# Fitting a helical minibinder to a tubulin chaperone domain

The chemical problem at this site is how to cover an exposed strip of nonpolar side chains while accommodating the charged residues along its borders. The strip lies across helices of a tubulin-specific chaperone D C-terminal domain-containing protein from Daphnia pulex, and the sequence used may be just one domain of that protein. The binder is a 65-residue minibinder that meets it with two helices. All structures and binding effects here are computed, and only experiments could confirm them.

Target: MESITQTCIDILEERFCRSFGGDPMRIAVCHFIQDLSSEGFPLLDAVVDRWLKALRECLASADSNVQQSAISAVTALIGEYFRHQPVEKLTALLNHFLPEVTSNTQQARVGNALALGSMPRFLLTVSLPKVIQQLCTCALITDKTLQWAES

Starting design: NEEEEEEEKEKEQKQAEAYEEKAGKFISLLRKLISDSEDSEKILEEMKENLEEFDEEFEEIEEEN

Here is the predicted structure of the unmutated complex.
């Protein structure tokens, strides 16, 4: 049963998740990752890591629909496959997102901040002061941008 | 040119729609395969048919998704 399940997932990954074209395909793959993760299917660590990398690229998208789909997908993937991981691995995971929250690129800043805000509690509590600090910094940067556009 | 860009966007949208439909059905079948231990041969055959329909909906010249 589990061996058959993994074979089916490998087939899907080979067929559907190798390369992403434009925004419609990125959205579709994000929905797939979200749905598969939410069902709790067993995944190899390498698959999870590869999907996280792809989703992080989508978080920085100029298309808000891609960003939103990526936020939902990354949250589901982390919530399912990182819940019982050691603190060292959770800390390394957070360190992929935290620097981007204060990126010079608005899309990366906003996408990663929204993703961080949606992450499960077990992850955020590993380094909560840093998370709060980065979100506050992100809000300050964004507020300056909004004030400039409104003036 | 603009005409070629619009045609490519339409193809990508249709490919994304086919992907979502077939991936969603595949996930549903996979869930049934795991949760109930029902007739796994029938479920696997439905999965195979679903993948074949997916392949048929994609154009041969559009292999670079």
């Amino acid at each position: 049963m589990e061996s058959i399940t993994q074979t089916c997932i490998d087939i899907l990954e080979e067929r559907f998740c190798r390369s992403f074209g434009g925004d419609p395909m990125r959205i579709a793959v994000c929905h797939f990752i979200q749905d598969l993760s939410s069902e709790g299917f067993p995944l190899l660590d390498a698959v999870v890591d590869r999907w996280l990398k792809a989703l992080r690229e989508c978080l920085a998208s100029a298309d808000s629909n891609v960003q939103q789909s990526a936020i939902s997908a990354v949250t589901a993937l982390i919530g399912e496959y990182f819940r019982h991981q050691p603190v060292e691995k959770l800390t390394a995971l957070l360190n992929h997102f935290l620097p981007e929250v204060t990126s010079n690129t608005q899309q990366a800043r906003v996408g990663n901040a929204l993703a961080l805000g949606s992450m499960p509690r077990f992850l955020l509590t590993v380094s909560l002061p840093k998370v709060i600090q980065q979100l506050c910094t992100c809000a300050l940067i964004t507020d300056k941008t909004l004030q400039w556009a409104e003036s | 040119n603009e005409e070629e860009e619009e045609e490519e966007k339409e193809k990508e949208q249709k490919q994304a729609e086919a992907y979502e439909e077939k991936a969603g059905k595949f996930i549903s079948l996979l869930r049934k395969l795991i949760s109930d231990s029902e007739d796994s041969e029938k479920i696997l055959e439905e999965m195979k048919e679903n993948l074949e329909e997916f392949d048929e909906e994609f154009e041969e010249i559009e292999e670079e998704n």

Every substitution is in the binder. Each variant is built from and compared with the template, the best design so far, which at first is the starting design.

## The nonpolar strip and its borders

I'd call E12->K with F26->K and L30->R a predicted loser for binding the target. In the template, F26 rests on target C8 and L12, L30 rests on target F41, and E12 only grazes the target around G22. The variant has no reliable docked arrangement. Placing positive charges against nonpolar surface is a plausible cause, though the three substitutions cannot be separated.

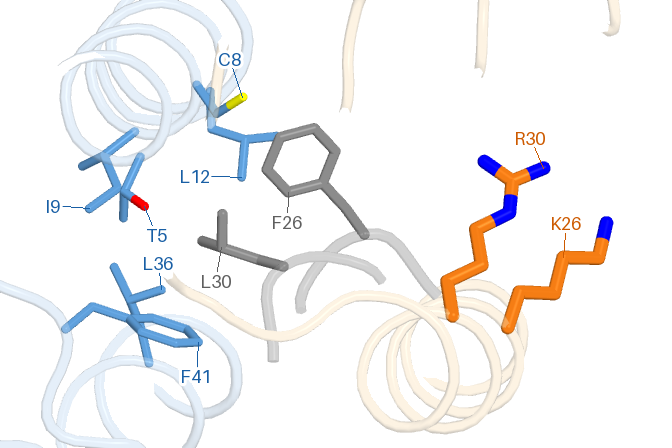
F26->K and L30->R are overlaid on the template's pose near target C8, L12 and F41, with old side chains gray, new ones orange and target residues blue. Only one of the repeated predictions is pictured each time, with dashes for its possible hydrogen bonds; the discussion ignores those that don't recur across predictions.

In the variant with R31->Y and F54->P, the modelled bond with the target is weaker than in the template. Binder R31 forms a salt bridge with target E39, and binder F54 lies against target F16. Tyrosine cannot supply that charge pairing, while proline removes the ring and tends to break a helix. Either could explain why the variant's placement is uncertain.

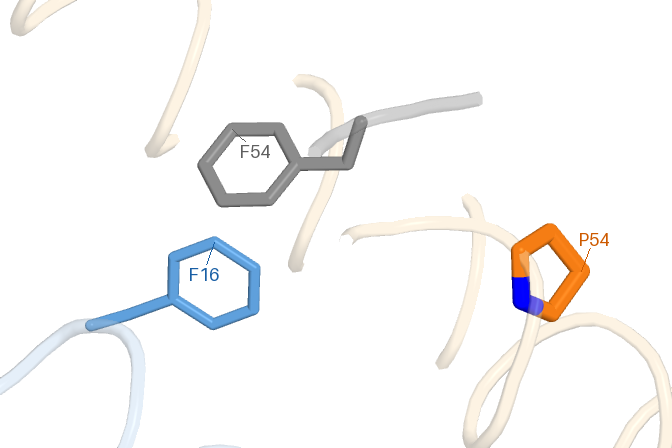
F54->P is overlaid on the template's pose beside target F16.

The binder with E12->A is predicted to underperform the template. The glutamate only brushes target G21, G22 and P24, yet with alanine no convincing complex emerges. Such faint contacts do not explain the loss.

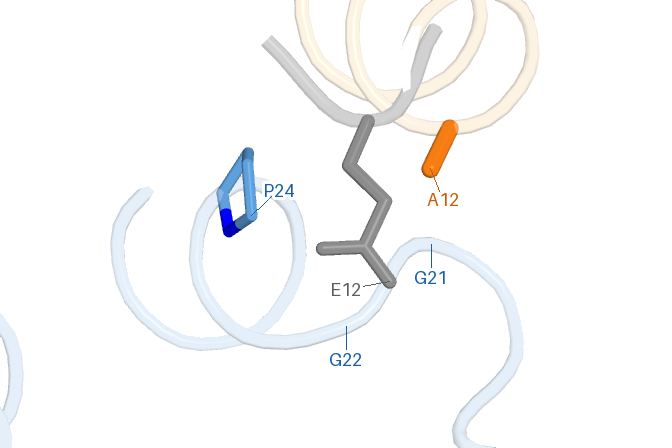
E12->A is shown near target G21, G22 and P24.

## The aromatic patch and its neighbors

Carrying Y19->N and E20->Y, the computed complex is probably less stable than the template's, though this call is less sure. Binder Y19 spreads its ring across target F16, M25, A28, V29 and F32, while E20 touches target A28 and hydrogen-bonds to target H31. The variant lacks a dependable pose. Asparagine would cover little of that patch, and tyrosine at 20 may not preserve the hydrogen bond.

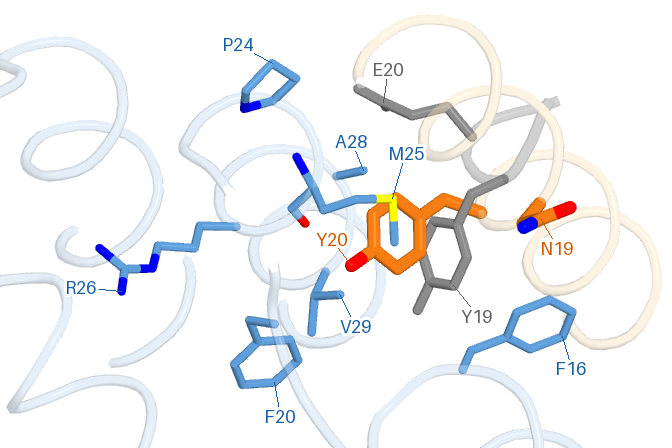
Y19->N and E20->Y are overlaid on the template's pose near target F16, M25, A28 and V29.

Y19->A is predicted to be detrimental to binding the target. This isolates position 19: with just a methyl group in place of the ring, the binder has no well-defined seat. I infer that covering the nonpolar patch around target F16 and F32 helps to anchor helix 1.

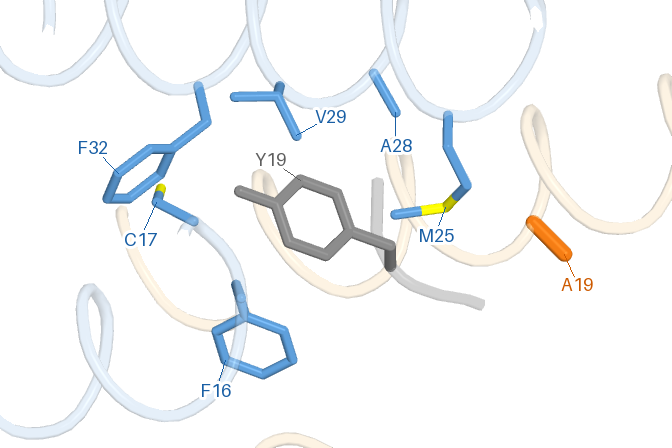
Y19->A is overlaid on the template's pose among target F16, M25, A28, V29 and F32.

The variant with A16->S, L51->M and F54->N is expected to bind less strongly. Binder A16 sits on target P24, and both L51 and F54 press on target F16. No trustworthy pose remains to compare. Methionine keeps position 51 nonpolar, so the polar replacements at 16 and 54 are the more natural suspects, but none is tested alone.

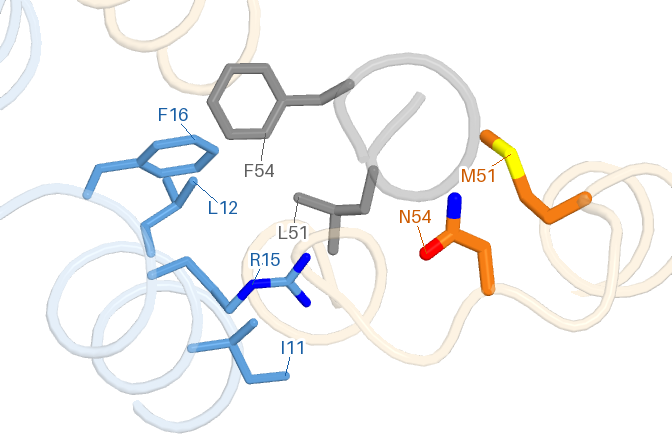
L51->M and F54->N are overlaid on the template's pose near target I11, L12, R15 and F16.

I'd call Q15->I with A16->W a loser for predicted binding. Binder Q15 scarcely reaches target M25, while the small A16 fits against target P24. The variant does not settle convincingly on the target, perhaps because tryptophan needs much more room than alanine occupies.

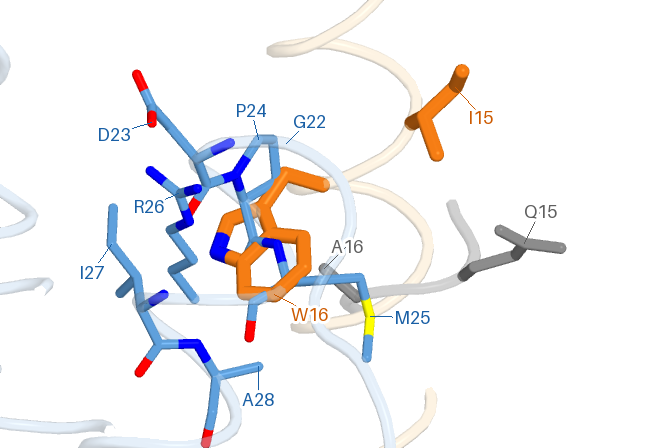
A16->W and Q15->I are overlaid on the template's pose near target P24, M25 and A28.

## Across both binder helices

In the variant with E12->K, L33->P and L51->F, the predicted bond with the target is weaker than in the template. Binder L33 ordinarily touches target M1, L51 touches target F16, and E12 skims the region around target G22. The new binding geometry is unresolved. A proline in helix 1, a bulkier ring at 51 and a reversed charge at 12 could each contribute.

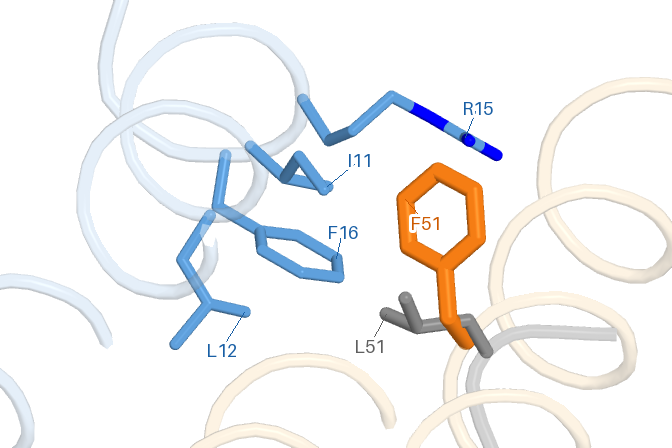
L51->F is overlaid on the template's pose near target I11, L12, R15 and F16.

The binder with Q15->Y and L44->G roughly matches the template in predicted binding. Tyrosine turns a glancing contact with target M25 into real packing, while glycine gives up most of the leucine's contact with target I4. Binder K22 also comes to rest on target F16. Gains and losses may cancel, and the substitutions are not kept.

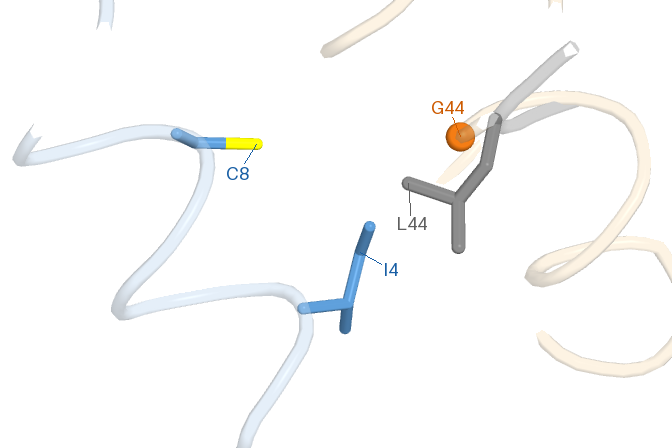
L44->G is shown beside target I4 and C8.

Carrying E12->D, Y19->S and L33->M, the modelled complex appears less stable than the template's, and its arrangement is uncertain. The changes at 12, near target G22, and at 33, on target M1, conserve the general chemistry. Serine at 19, however, removes the ring from the patch around target F16 and F32, which fits the alanine result without isolating the cause.

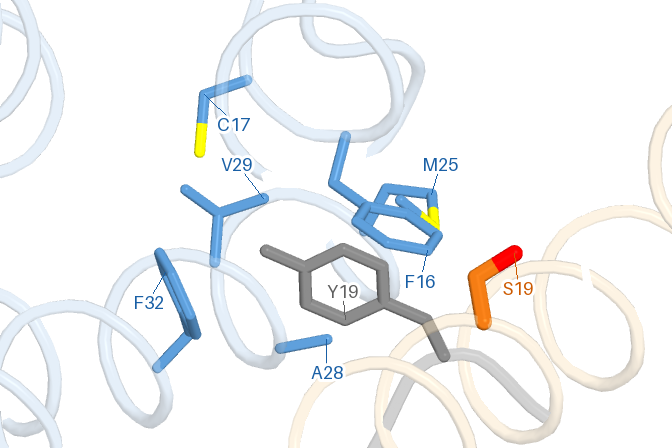
Y19->S is overlaid on the template's pose among target F16, M25, V29 and F32.

Y19->L with R31->L is expected to be detrimental to binding. Leucine keeps position 19 nonpolar but lacks the flat face that spans target F16 and F32, and at 31 it cannot form the salt bridge to target E39. With no credible pose and two changes together, I cannot tell whether leucine alone would serve at 19.

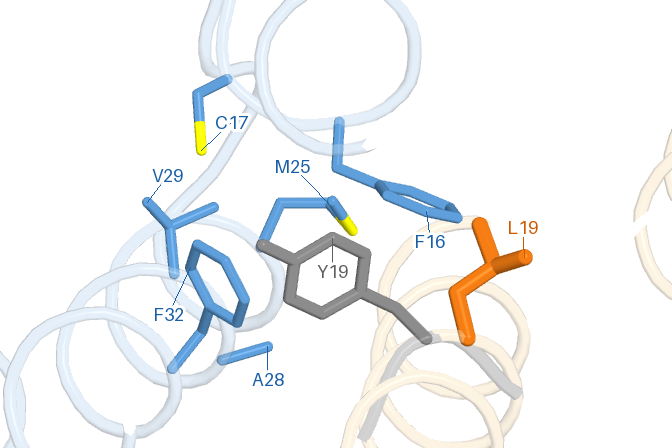
Y19->L is overlaid on the template's pose among target F16, M25, V29 and F32.

The variant with E20->M and D55->N is predicted to bind less strongly. Binder E20 hydrogen-bonds to target H31, and binder D55 pairs with target R15. Both acids become neutral, and the variant finds no secure position. Losing either polar link without a compensating contact might be responsible.

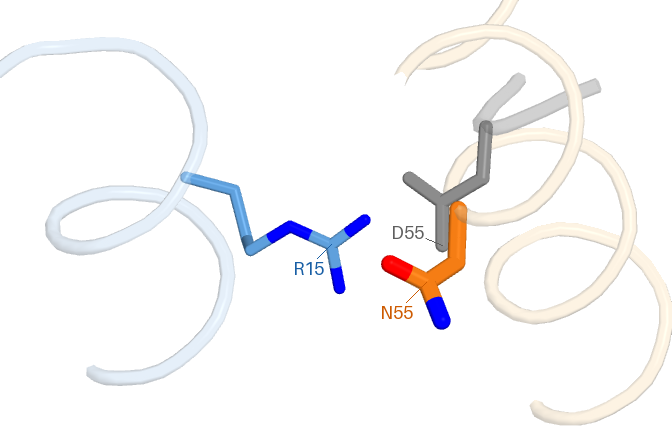
D55->N is overlaid on the template's pose beside target R15.

I'd call I27->P a loser in the binding predictions. The isoleucine nestles against target F32, D35 and L36, whereas the proline variant cannot be placed with confidence. Proline offers less nonpolar reach and cannot donate a backbone hydrogen bond, so it probably disturbs both the packing and helix 1 itself.

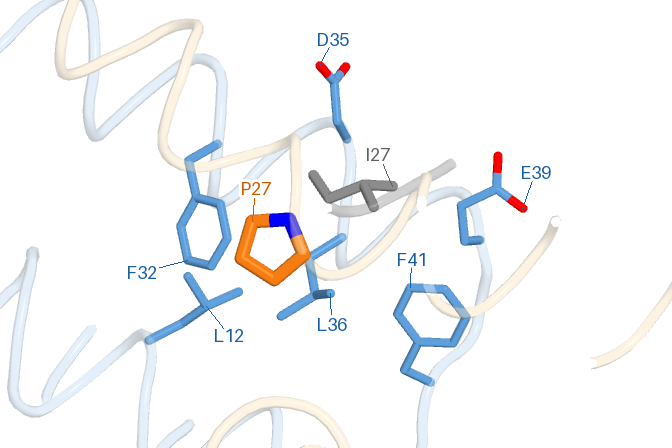
I27->P is overlaid on the template's pose near target F32, D35 and L36.

## Helix 2 and the central face

In the F58->M variant, the computed bond with the target is stronger than in the template. Neither side chain holds a steady contact with the target, so direct contacts do not explain the gain. A flexible methionine might change how the binder's own helices sit together, but that is conjecture. This variant becomes the template.

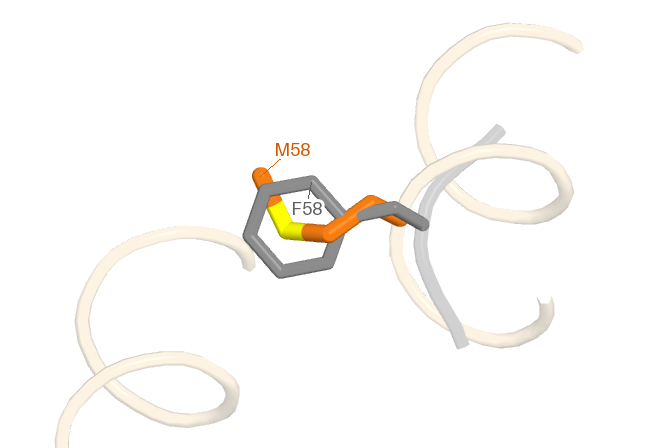
F58->M is shown, with no target residue close enough to draw.

The binder with A23->S, L51->M and E62->D is predicted to outbind the template. Serine at 23 keeps alanine's contacts with target F16 and F32, presumably because it is nearly as small. Methionine at 51 retains target I11 and R15 but leaves target F16, and neither acid at 62 makes a lasting contact. Elsewhere, binder K22 and F54 pick up target F16, binder L44 picks up target I4, and binder I34 loses target F41.

The benefit may come from this redistributed packing, with no single substitution to credit. L51->M has now appeared in both a losing and a winning combination, so a group's result says little about each member. All three substitutions enter the template.

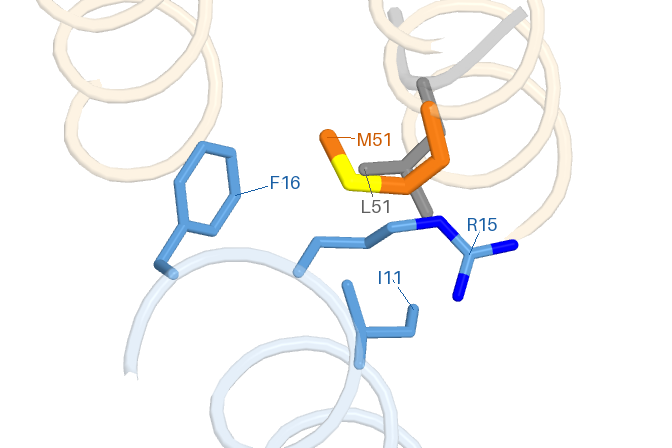
L51->M is shown against target I11, R15 and F16.

## The periphery of the interface

Carrying Q13->I, the modelled complex appears about as stable as the template's. Isoleucine packs against target P24, which glutamine only grazes. An extra nonpolar contact at this edge seems to add little, and Q13 stays.

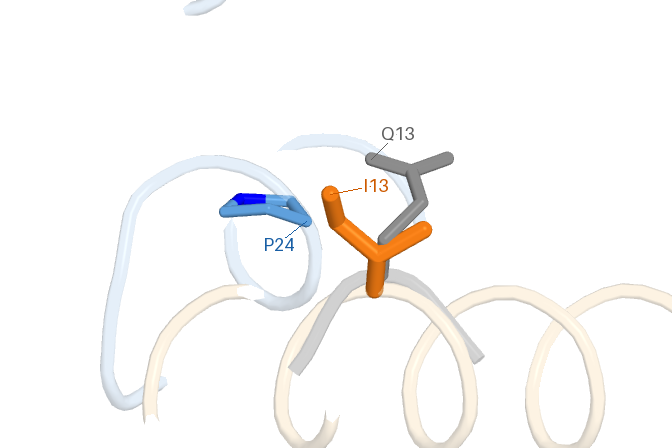
Q13->I is shown beside target P24.

A16->W with L33->V and S37->V is predicted to be strongly detrimental to binding. In the current template, A16 rests on target P24, L33 rests on target I4, and the loop residue S37 has no persistent target contact. The variant has no believable pose. Tryptophan at 16 again accompanies a loss, which suggests crowding, although the shorter valine at 33 or the altered loop could also matter.

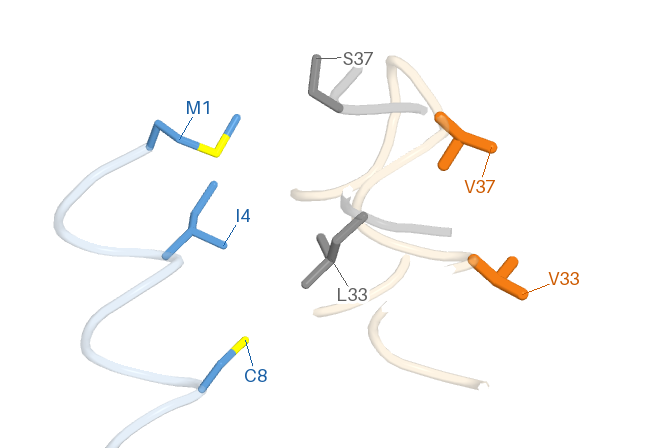
L33->V and S37->V are overlaid on the template's pose near target M1, I4 and C8.

The N65->Q variant is expected to bind about as strongly as the template. This terminal residue makes no steady target contact as either amide, so the added methylene has little to act on. The template keeps N65.

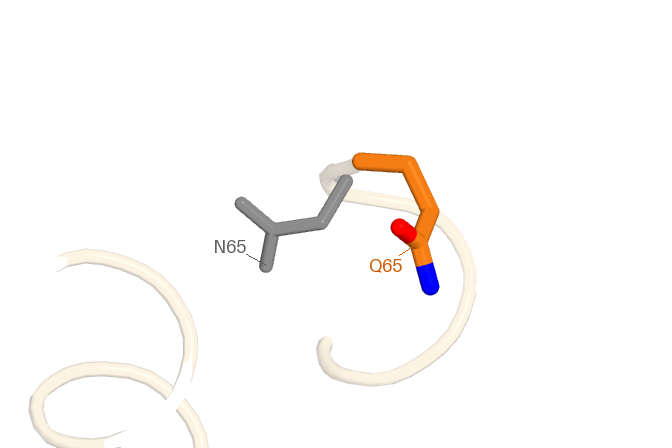
N65->Q is shown, with no target residue within drawing range.

## The surface around target R15 and F16

I'd call Y19->F with D55->L a winner for predicted binding, by a large margin. In the template, Y19 hydrogen-bonds to the backbone of target F16 and touches target R18 as well as the nonpolar patch. Phenylalanine gives up both of those links, keeps target F16, M25, A28, V29 and F32, and adds target L12. Leucine at 55 loses the salt bridge to target R15 but still lies along that side chain and now reaches target I11.

The pose also shifts. Binder Q15 gains a hydrogen bond to target S19, A16 gains target M25, and E20 packs against target A28. Binder K22 and S23 leave target F16, and binder F26 leaves target I11.

I infer that a ring without a hydroxyl can settle more fully into the patch, and that leucine replaces the charge pairing with nonpolar packing, which the earlier asparagine would do poorly. The two effects cannot be separated, and both substitutions are kept.

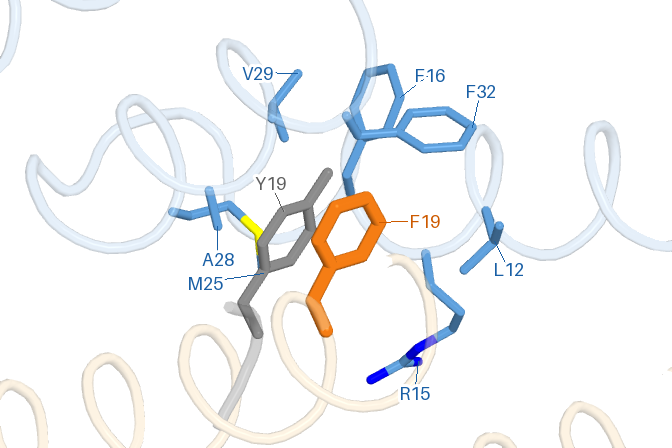
Y19->F is shown among target L12, F16, M25, A28, V29 and F32.

## The assembled interface

This last variant is the best design overall. It carries Y19->F, A23->S, L51->M, D55->L, F58->M and E62->D, and is predicted to bind far better than the starting design, with a confidently modelled interface.

Final design: NEEEEEEEKEKEQKQAEAFEEKSGKFISLLRKLISDSEDSEKILEEMKENMEEFLEEMEEIDEEN

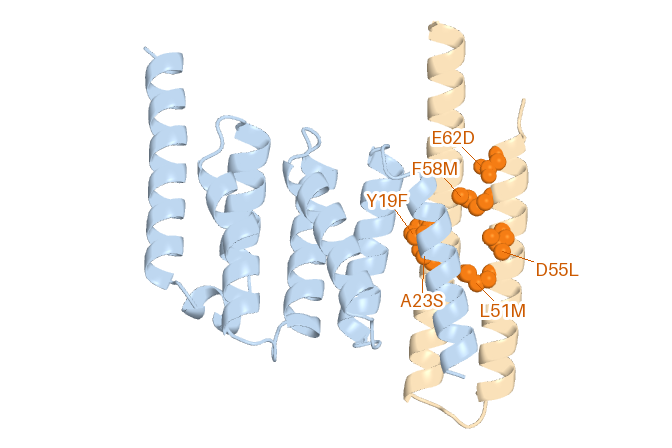
The whole final complex is shown with the target pale blue, the binder pale orange and the side chains that differ from the start as orange spheres.

## What this target wants from a binder

The predictions favor a continuous nonpolar face on helix 1, anchored by an aromatic ring at binder position 19 over target L12, F16, M25, A28, V29 and F32. The best design uses phenylalanine there. Binder F26 extends the face over target C8 and L12, I27 covers target F32 and L36, and L30 and L33 reach target F41 and M1. Small residues appear to suit binder positions 16 and 23.

On helix 2, the favored design lays nonpolar M51, F54 and L55 along the stretch from target C8 to R15, with L44 on target M1 and I4. Binder M58 and D62, both out of steady contact when introduced, end up meeting target R15 through packing and a salt bridge, respectively. Other polar partners line the border: binder R31 pairs with target D35 and E39, binder E20 with target H31, and binder Q15 with target S19.

The predictions argue against proline within the helices, loss of the ring at 19, and alanine in place of E12. Less certainly, because they appear only in combinations, they disfavor tryptophan at 16, charges at 26 and 30, and removal of the arginine at 31 or the ring at 54.